The target was a YCII-related domain-containing protein from Harpellales: MGEKTKKMFIAFIRDYTDSECLSRRMASLKPHLADVKKLMKSKVFHSGSVMLNDEGKLCGSIIYLNADSEQEVREIIEKDMFYKNNVWDKDSIIIQKVAIPRL

The starting nanobody, numbered sequentially along its chain, was: EVQLVESGGGLVRAGGSLRLSCAASLRTRRIRILAVGWFRQDPGKEREFVAAISWDGSGTSYPDSVKGRFTISKDNARNAVYLQMNNLKPEDTAVYYCAVLALDKESGELDLYWGQGTQVTVSS

Folding the sequences together gives this model.
């Protein structure tokens, strides 16, 4: 019933590439995970993964969110400590409405 | 998979120095350490970030509260990470924890491992 008012979005976000980014990610990790946990309880956060490059180094995030609009998704991302502490490259954020096929 | 042992805590007067050590033991060669950090916790409060270093040593990060006073470094030969704490203040009193961000190269799982903690007490 109420779930039909929510839409599904993917956010594809790259990390900054400077040598200090991984240290900033570690610095921001605890508050980031606390925020993700809250979003899981409210069923806004659906799922996510950390992107790896060919060398196995962390290079970004892929996040599926239930939200009413792309603007709501953008606001969620901008409140995240990875955004605020320059882990996530602010110019790299791609938000796309999606549907997950039933298989 | 990763065991961490902190040491070097103790009692020191304000203005003094301490050097904390974190020794990491890997039980398998599948684990790749990505970064190491130090966190601290006052009783009844949440853990606070203090310092981090990427495992290759190329980048460090500190909050403003310790910048210029604390230095994180690593010893590749000993698989150990150090926190040099200078000009200590009473508000630096806390239990200090080492944390390691590590990737299991075969499963793809990314985990954060914590040590048991070491007490630092700074008296005025």
């Amino acid at each position: 019933m109420g779930e039909k008012t929510k839409k599904m979005f993917i956010a594809f976000i790259r990390d900054y590439t400077d040598s200090e980014c991984l240290s900033r990610r570690m610095a921001s990790l605890k508050p980031h995970l606390a925020d993700v946990k809250k979003l899981m309880k409210s069923k806004v956060f659906h799922s996510g993964s950390v992107m790896l490059n060919d060398e196995g180094k962390l290079c970004g995030s892929i996040i599926y969110l239930n939200a009413d609009s792309e603007q709501e998704v953008r606001e969620i991302i901008e409140k995240d400590m990875f955004y605020k502490n320059n882990v996530w490259d602010k110019d790299s954020i791609i938000i796309q409405k999606v549907a997950i096929p039933r298989l | 998979e990763v065991q961490l042992v902190e040491s070097g805590g103790g009692l020191v007067r304000a203005g003094g120095s301490l050097r904390l050590s974190c020794a990491a033991s890997l039980r398998t060669r599948r684990i790749r350490i990505l970064a190491v950090g130090w966190f601290r916790q006052d009783p009844g409060k949440e853990r606070e970030f203090v310092a981090a270093i990427s495992w290759d040593g190329s980048g460090t990060s500190y909050p403003d509260s310790v910048k210029g006073r604390f230095t994180i470094s690593k010893d590749n030969a000993r698989n150990a990470v150090y926190l040099q704490m200078n000009n200590l203040k009473p508000e630096d009193t806390a239990v200090y924890y080492c944390a390691v961000l590590a990737l299991d190269k075969e499963s793809g799982e990314l985990d954060l491992y914590w040590g048991q903690g070491t007490q630092v007490t700074v008296s005025s």

All structures and changes in binding reported here were predicted, not measured.

The first variant had valine in place of Leu103, a CDR3 residue that grazed target Gly56. This mutant was expected to bind less avidly than the starting design, which remained the running best. No reliable pose emerged, and so slight an original contact did not explain the loss.

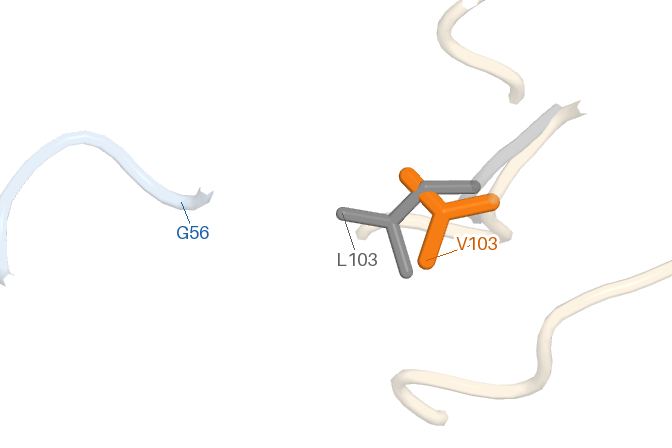
Valine in place of Leu103 near target Gly56, overlaid on the earlier pose, with the old side chain gray, the new one orange and target residues blue. Dashes in these pictures mark polar contacts in a single prediction; the description keeps to bonds found in a majority of the models.

Arginine was tried in place of CDR2 Ser58, which made a backbone hydrogen bond to target Ser19. Carrying it, the binder was predicted to be no different from the running best, and the mutation was dropped. Arg58 only brushed Ser19, suggesting that the bond mattered little.

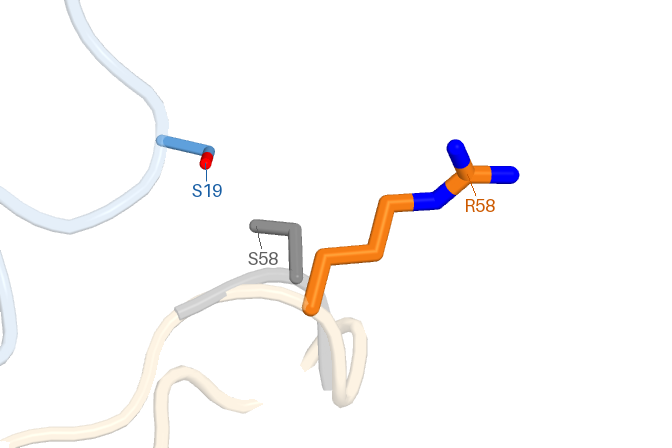
Arginine in place of Ser58, beside target Ser19.

The next variant had tyrosine in place of Val36 (CDR1) and asparagine in place of both Ala52 and Thr60 (CDR2). Ala52 had packed against target Ser23 and Met26, while Val36 grazed Met26 and Thr60 grazed Glu20 and Ser23. The modelled binder engaged the target far less readily and was discarded. Its pose was uncertain. Larger residues may have crowded this target helix, though no single mutation could be blamed.

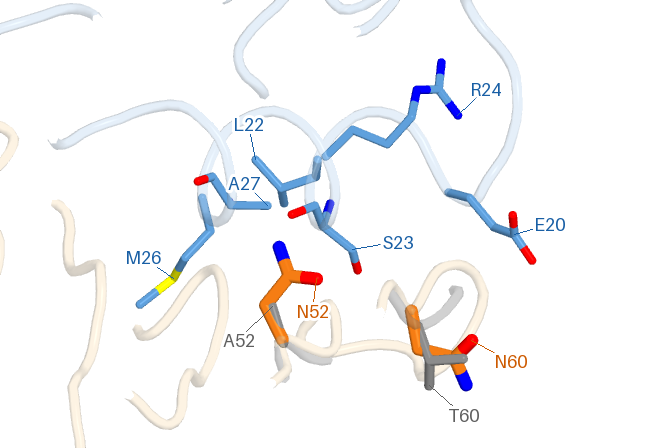
Asparagine in place of Ala52 and Thr60, overlaid on the earlier pose near target Glu20, Ser23 and Met26.

Tyrosine in place of Asp56, histidine in place of Gly59 and tryptophan in place of Leu112 came together. Asp56 had lightly touched target Lys57, Gly59 had skimmed target Ser19, Glu20 and Ser23, and Leu112 had rested on target Leu29. Relative to the running best, predicted binding was severely impaired, and none was kept. The binder could not be placed reliably, perhaps because the added rings needed too much room.

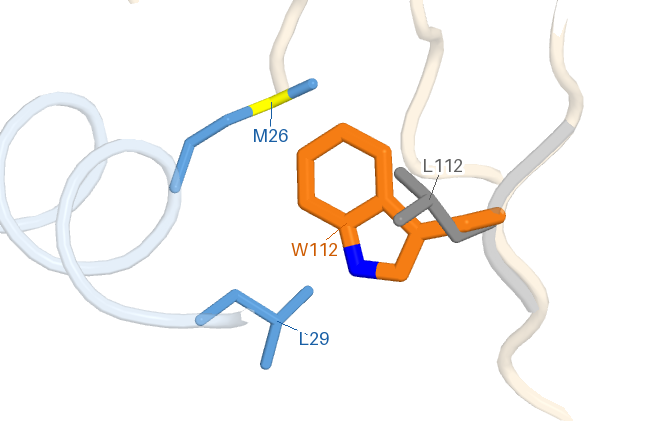
Tryptophan in place of Leu112, overlaid on the earlier pose near target Met26 and Leu29.

Tyrosine was put in place of CDR2 Ser61, which packed against target Ser23. The computed outcome for engagement of the target was an improvement, making this the running best. Tyr61 lay against target Ser23, Arg24 and Ala27 and hydrogen-bonded to Asn85. Its ring probably covered helix surface beyond the reach of serine while still offering a polar tip.

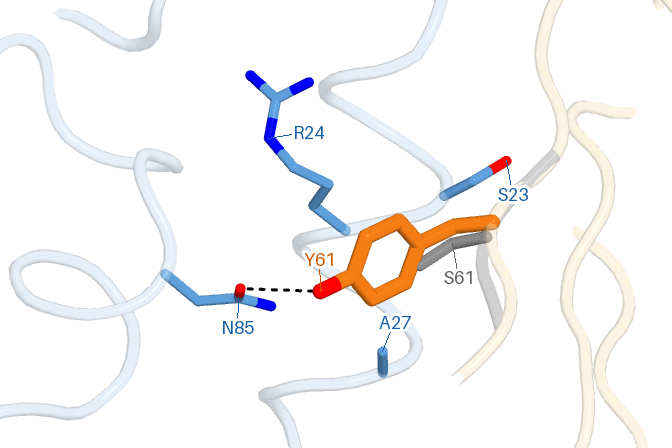
Tyrosine in place of Ser61, with target Ser23, Arg24, Ala27 and Asn85.

Tyrosine in place of Thr60 was combined with aspartate in place of Tyr61 and valine in place of Leu103. Thr60 had grazed target Glu20 and Ser23, Tyr61 held the contacts just described, and Leu103 now packed on target Leu52. The mutant was expected to bind far less avidly than the running best and was set aside. It had no dependable pose. Losing the ring at 61 plausibly contributed, but valine at 103 had already been unfavorable alone.

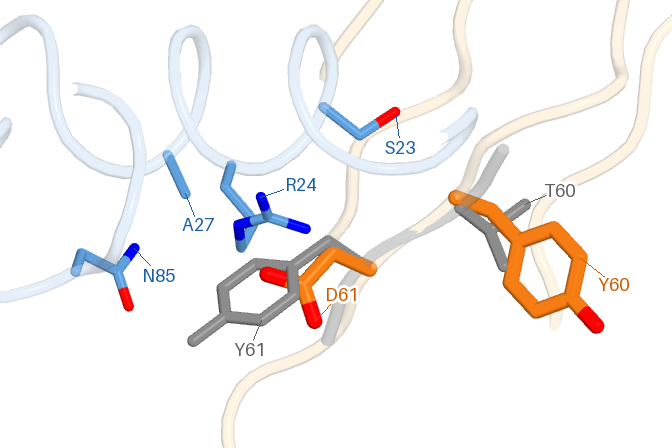
Aspartate in place of Tyr61 and tyrosine in place of Thr60, overlaid on the earlier pose near target Ser23, Arg24, Ala27 and Asn85.

Glutamine was tried in place of CDR1 Leu34, which lay against target Leu58. Carrying it, the nanobody was predicted to be a stronger binder, and it became the running best. Gln34 kept that packing and hydrogen-bonded to the backbone of target Gly56 and Leu58, so its amide probably satisfied loop groups that leucine could not. Binder Arg32 also settled against target Gly56, although Tyr61 lost its bond to Asn85.

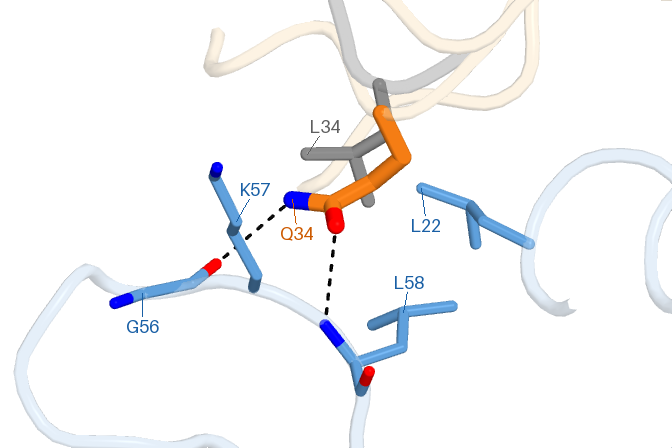
Glutamine in place of Leu34, with target Gly56, Lys57 and Leu58.

Asparagine in place of Ser58, histidine in place of Gly59 and serine in place of Thr60 altered consecutive CDR2 residues. Ser58 and Gly59 had made backbone hydrogen bonds to target Ser19 and Ser23, respectively, and Thr60 had skimmed target Glu20 and Ser23. The modelled binder now bound far less readily and was not retained. Asn58 had no steady contact and binder Arg32 left target Gly56, but His59 kept the Ser23 bond and gained packing and a hydrogen bond with Ser19. Ser60 changed little, and further packing appeared on target Lys57 and Leu29. These contacts did not account for so large a loss.

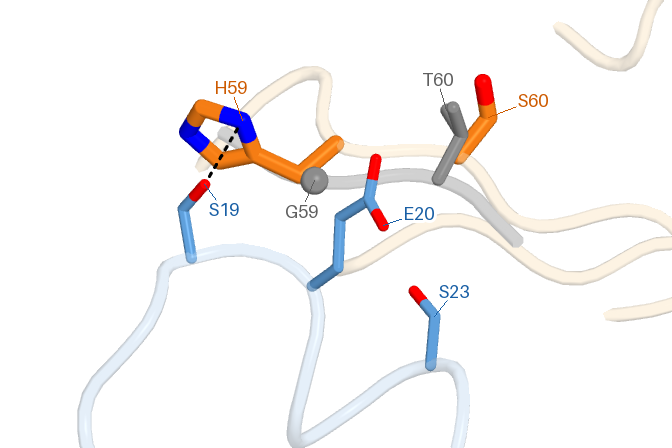
Histidine in place of Gly59 and serine in place of Thr60, with target Ser19, Glu20 and Ser23.

Leucine went in place of CDR3 Lys105, which had no steady target contact. Predicted binding was essentially unchanged, and the running best stood. Leu105 likewise stayed clear of the target, the likely reason for its small effect, although binder Arg32 lost its packing on target Gly56.

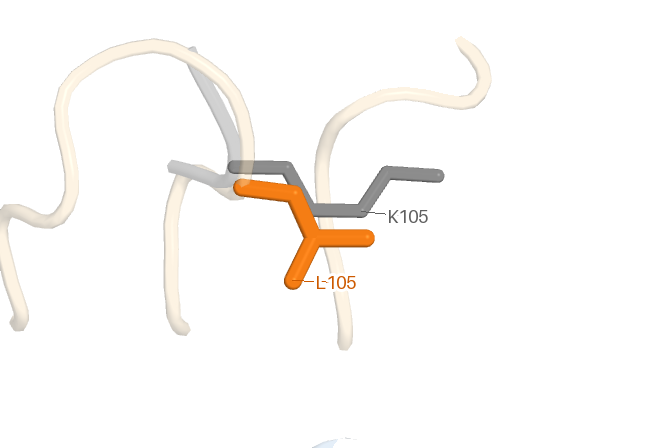
Leucine in place of Lys105, with no target residue close enough to be drawn.

Isoleucine was placed at CDR2 Ser54, which made a backbone hydrogen bond to target Ser23. The computed outcome was a large loss of binding, so serine stayed. No reliable pose was found. With the backbone so near the helix, a bulky, branched side chain probably could not fit.

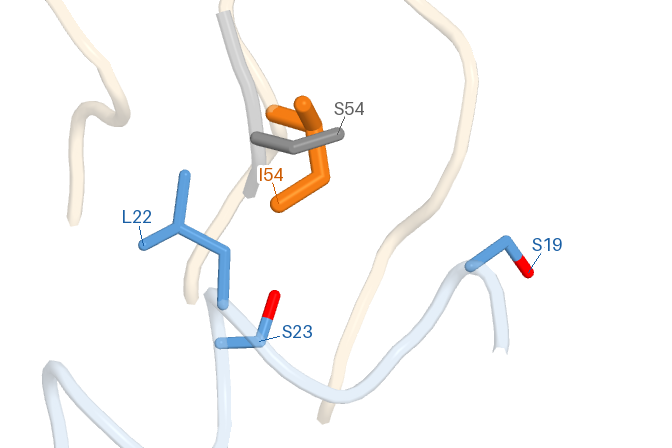
Isoleucine in place of Ser54, overlaid on the earlier pose near target Ser19, Leu22 and Ser23.

Another variant had asparagine in place of Gln34, glutamine in place of Gly59 and tyrosine in place of Ala99. Gln34 had bonded to target Gly56 and Leu58, Gly59 had bonded to target Ser23, and Ala99 had grazed target Met26. This mutant was expected to bind much less avidly than the running best and was dropped. Its pose was unresolved. The shorter amide may have fallen short of the loop, or either enlarged residue may have crowded the helix.

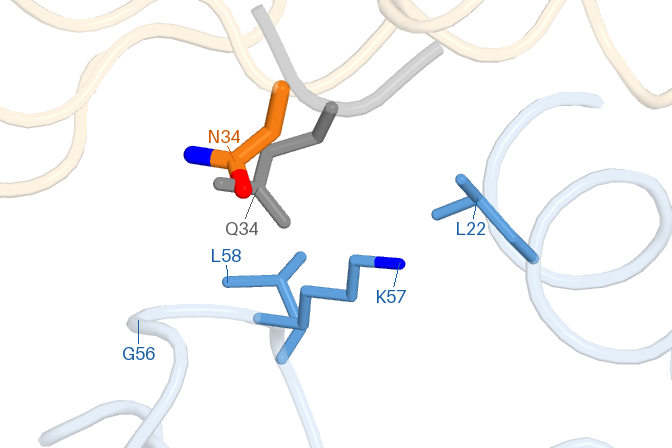
Asparagine in place of Gln34, overlaid on the earlier pose near target Gly56 and Leu58.

Tryptophan in place of Asp56, lysine in place of Gly59 and arginine in place of Leu103 followed. Asp56 now formed a salt bridge with target Lys57, Gly59 bonded to target Ser23, and Leu103 packed on target Leu52. Carrying these, the nanobody was predicted to be a far weaker binder, and the running best stood. No convincing pose emerged. Removing an acid and adding two positive charges may have suited this lysine- and arginine-bearing surface poorly.

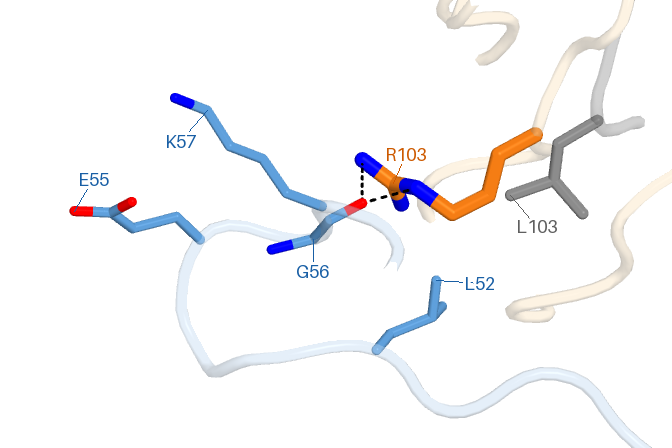
Arginine in place of Leu103, overlaid on the earlier pose near target Leu52, Glu55 and Lys57.

Leucine in place of Gln34 was joined by serine in place of Gly37 and histidine in place of Leu110. Gln34 had bonded to the backbone of target Gly56 and Leu58, Gly37 had brushed target Met26, and Leu110 had packed on target Val50 and Leu58. The modelled binder bound far less readily and was discarded. It could not be positioned with confidence. The reversion at 34 presumably forfeited the earlier gain, and histidine may have matched the hydrophobic patch poorly.

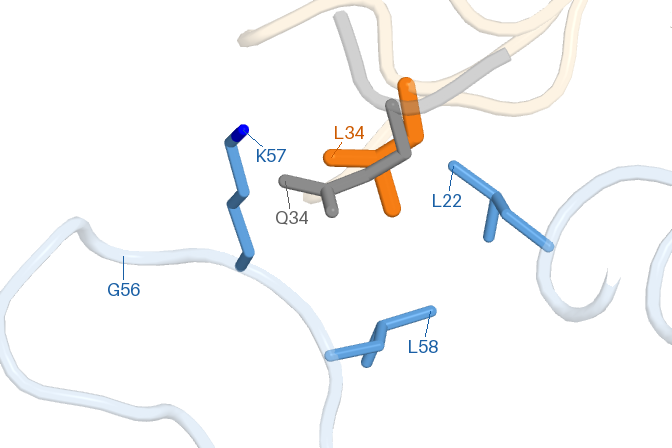
Leucine in place of Gln34, overlaid on the earlier pose near target Gly56 and Leu58.

Tyrosine in place of Arg32 came with isoleucine in place of Leu103 and aspartate in place of Leu112. Arg32 had rested on target Gly56 and Leu103 on target Leu52, while Leu112 by now only grazed target Met26 and Leu29. Predicted binding was about unchanged from the running best, and none was carried forward. Tyr32 packed along target Glu55, Gly56 and Lys57 and bonded to the Glu55 backbone, Ile103 kept the Leu52 contact, and Asp112 had no steady partner. Gains and losses may have cancelled, or each may have been small.

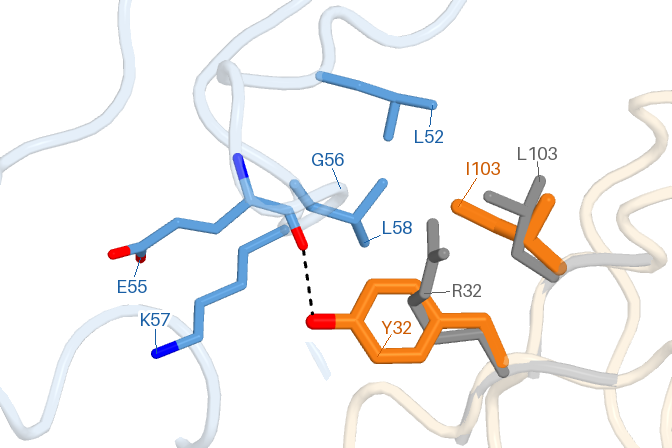
Tyrosine in place of Arg32 and isoleucine in place of Leu103, with target Leu52, Glu55, Gly56 and Lys57.

Alanine in place of Ser54, serine in place of Gly57 and proline in place of Ser107 were tried together. Ser54 had made a backbone bond to target Ser23, and the other two had no steady contact. The computed outcome was an improvement, and this variant became the running best. Ala54 kept the bond, Ser57 packed on target Ser19 and bonded to its backbone, and Pro107 remained without a partner. Binder Ser58 lost its bond to Ser19, while Tyr61 regained target Asn85 and Asp56 packed on target Lys57. A closer CDR2 fit was a plausible cause, though no mutation was isolated.

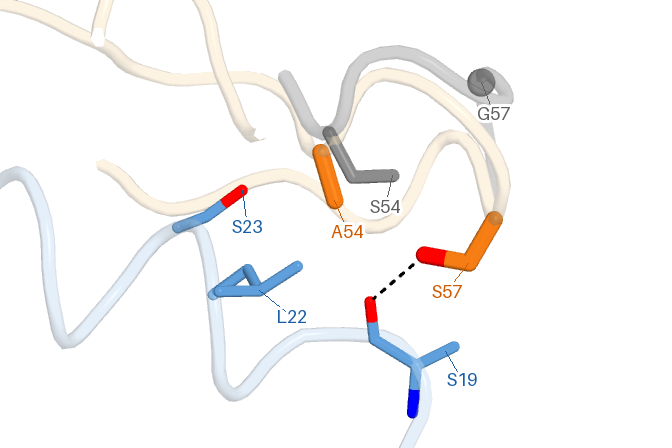
Alanine in place of Ser54 and serine in place of Gly57, with target Ser19, Leu22 and Ser23.

Leucine in place of Gly59 was combined with isoleucine in place of both Tyr61 and Leu110. Gly59 had bonded to target Ser23, Tyr61 had spanned target Ser23, Arg24, Ala27 and Asn85, and Leu110 had covered target Val50 and Leu58. The mutant was expected to bind far less avidly than the running best and was not kept. Leu59 packed on target Glu20 without the Ser23 bond, Ile61 lost Ala27 and Asn85, and binder Ser57 left target Ser19. Ile110 retained its contacts, so disruption of CDR2 was the likelier cause, despite new packing elsewhere.

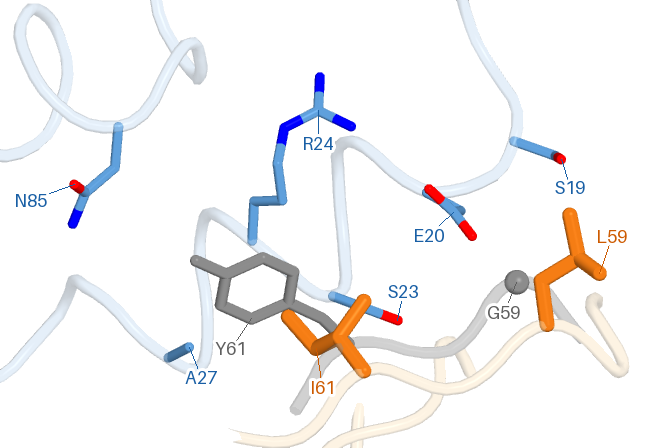
Isoleucine in place of Tyr61 and leucine in place of Gly59, with target Glu20, Ser23, Arg24, Ala27 and Asn85.

The best design overall carried Gln34, Ala54, Ser57, Tyr61 and Pro107, and was predicted to bind far better than the start, with a confidently modelled interface: EVQLVESGGGLVRAGGSLRLSCAASLRTRRIRIQAVGWFRQDPGKEREFVAAIAWDSSGTYYPDSVKGRFTISKDNARNAVYLQMNNLKPEDTAVYYCAVLALDKEPGELDLYWGQGTQVTVSS

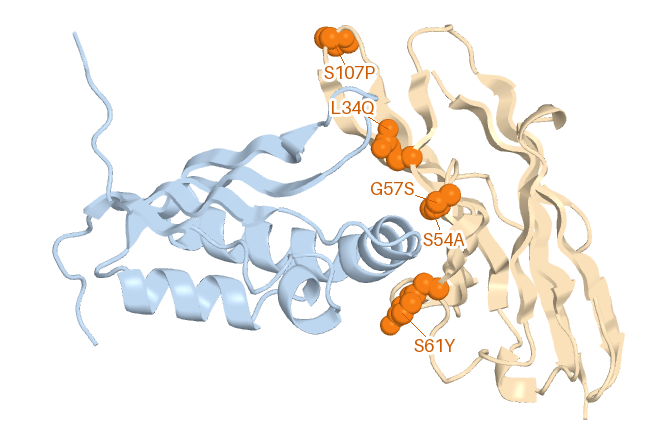
The final complex, with the target pale blue, the binder pale orange and side chains that differ from the start as orange spheres.

Along the target helix bearing Ser23, Met26 and Ala27, the predictions favored tyrosine at binder position 61, flanked by small residues: Ala35, Ala52, Ala54 and Gly59, with Ser57 on target Ser19 and framework Phe49 on Ala27. At the target loop from Glu55 to Leu58, they favored glutamine at 34 for backbone hydrogen bonds and retained Asp56 opposite target Lys57. Leucines at 103 and 110 supplied hydrophobic cover for target Leu52, Val50 and Leu58, whereas positions 58 and 105 tolerated the single changes tried. The predictions disfavored isoleucine at 54, valine at 103 and every variant that replaced Gly59, although that glycine was never changed alone.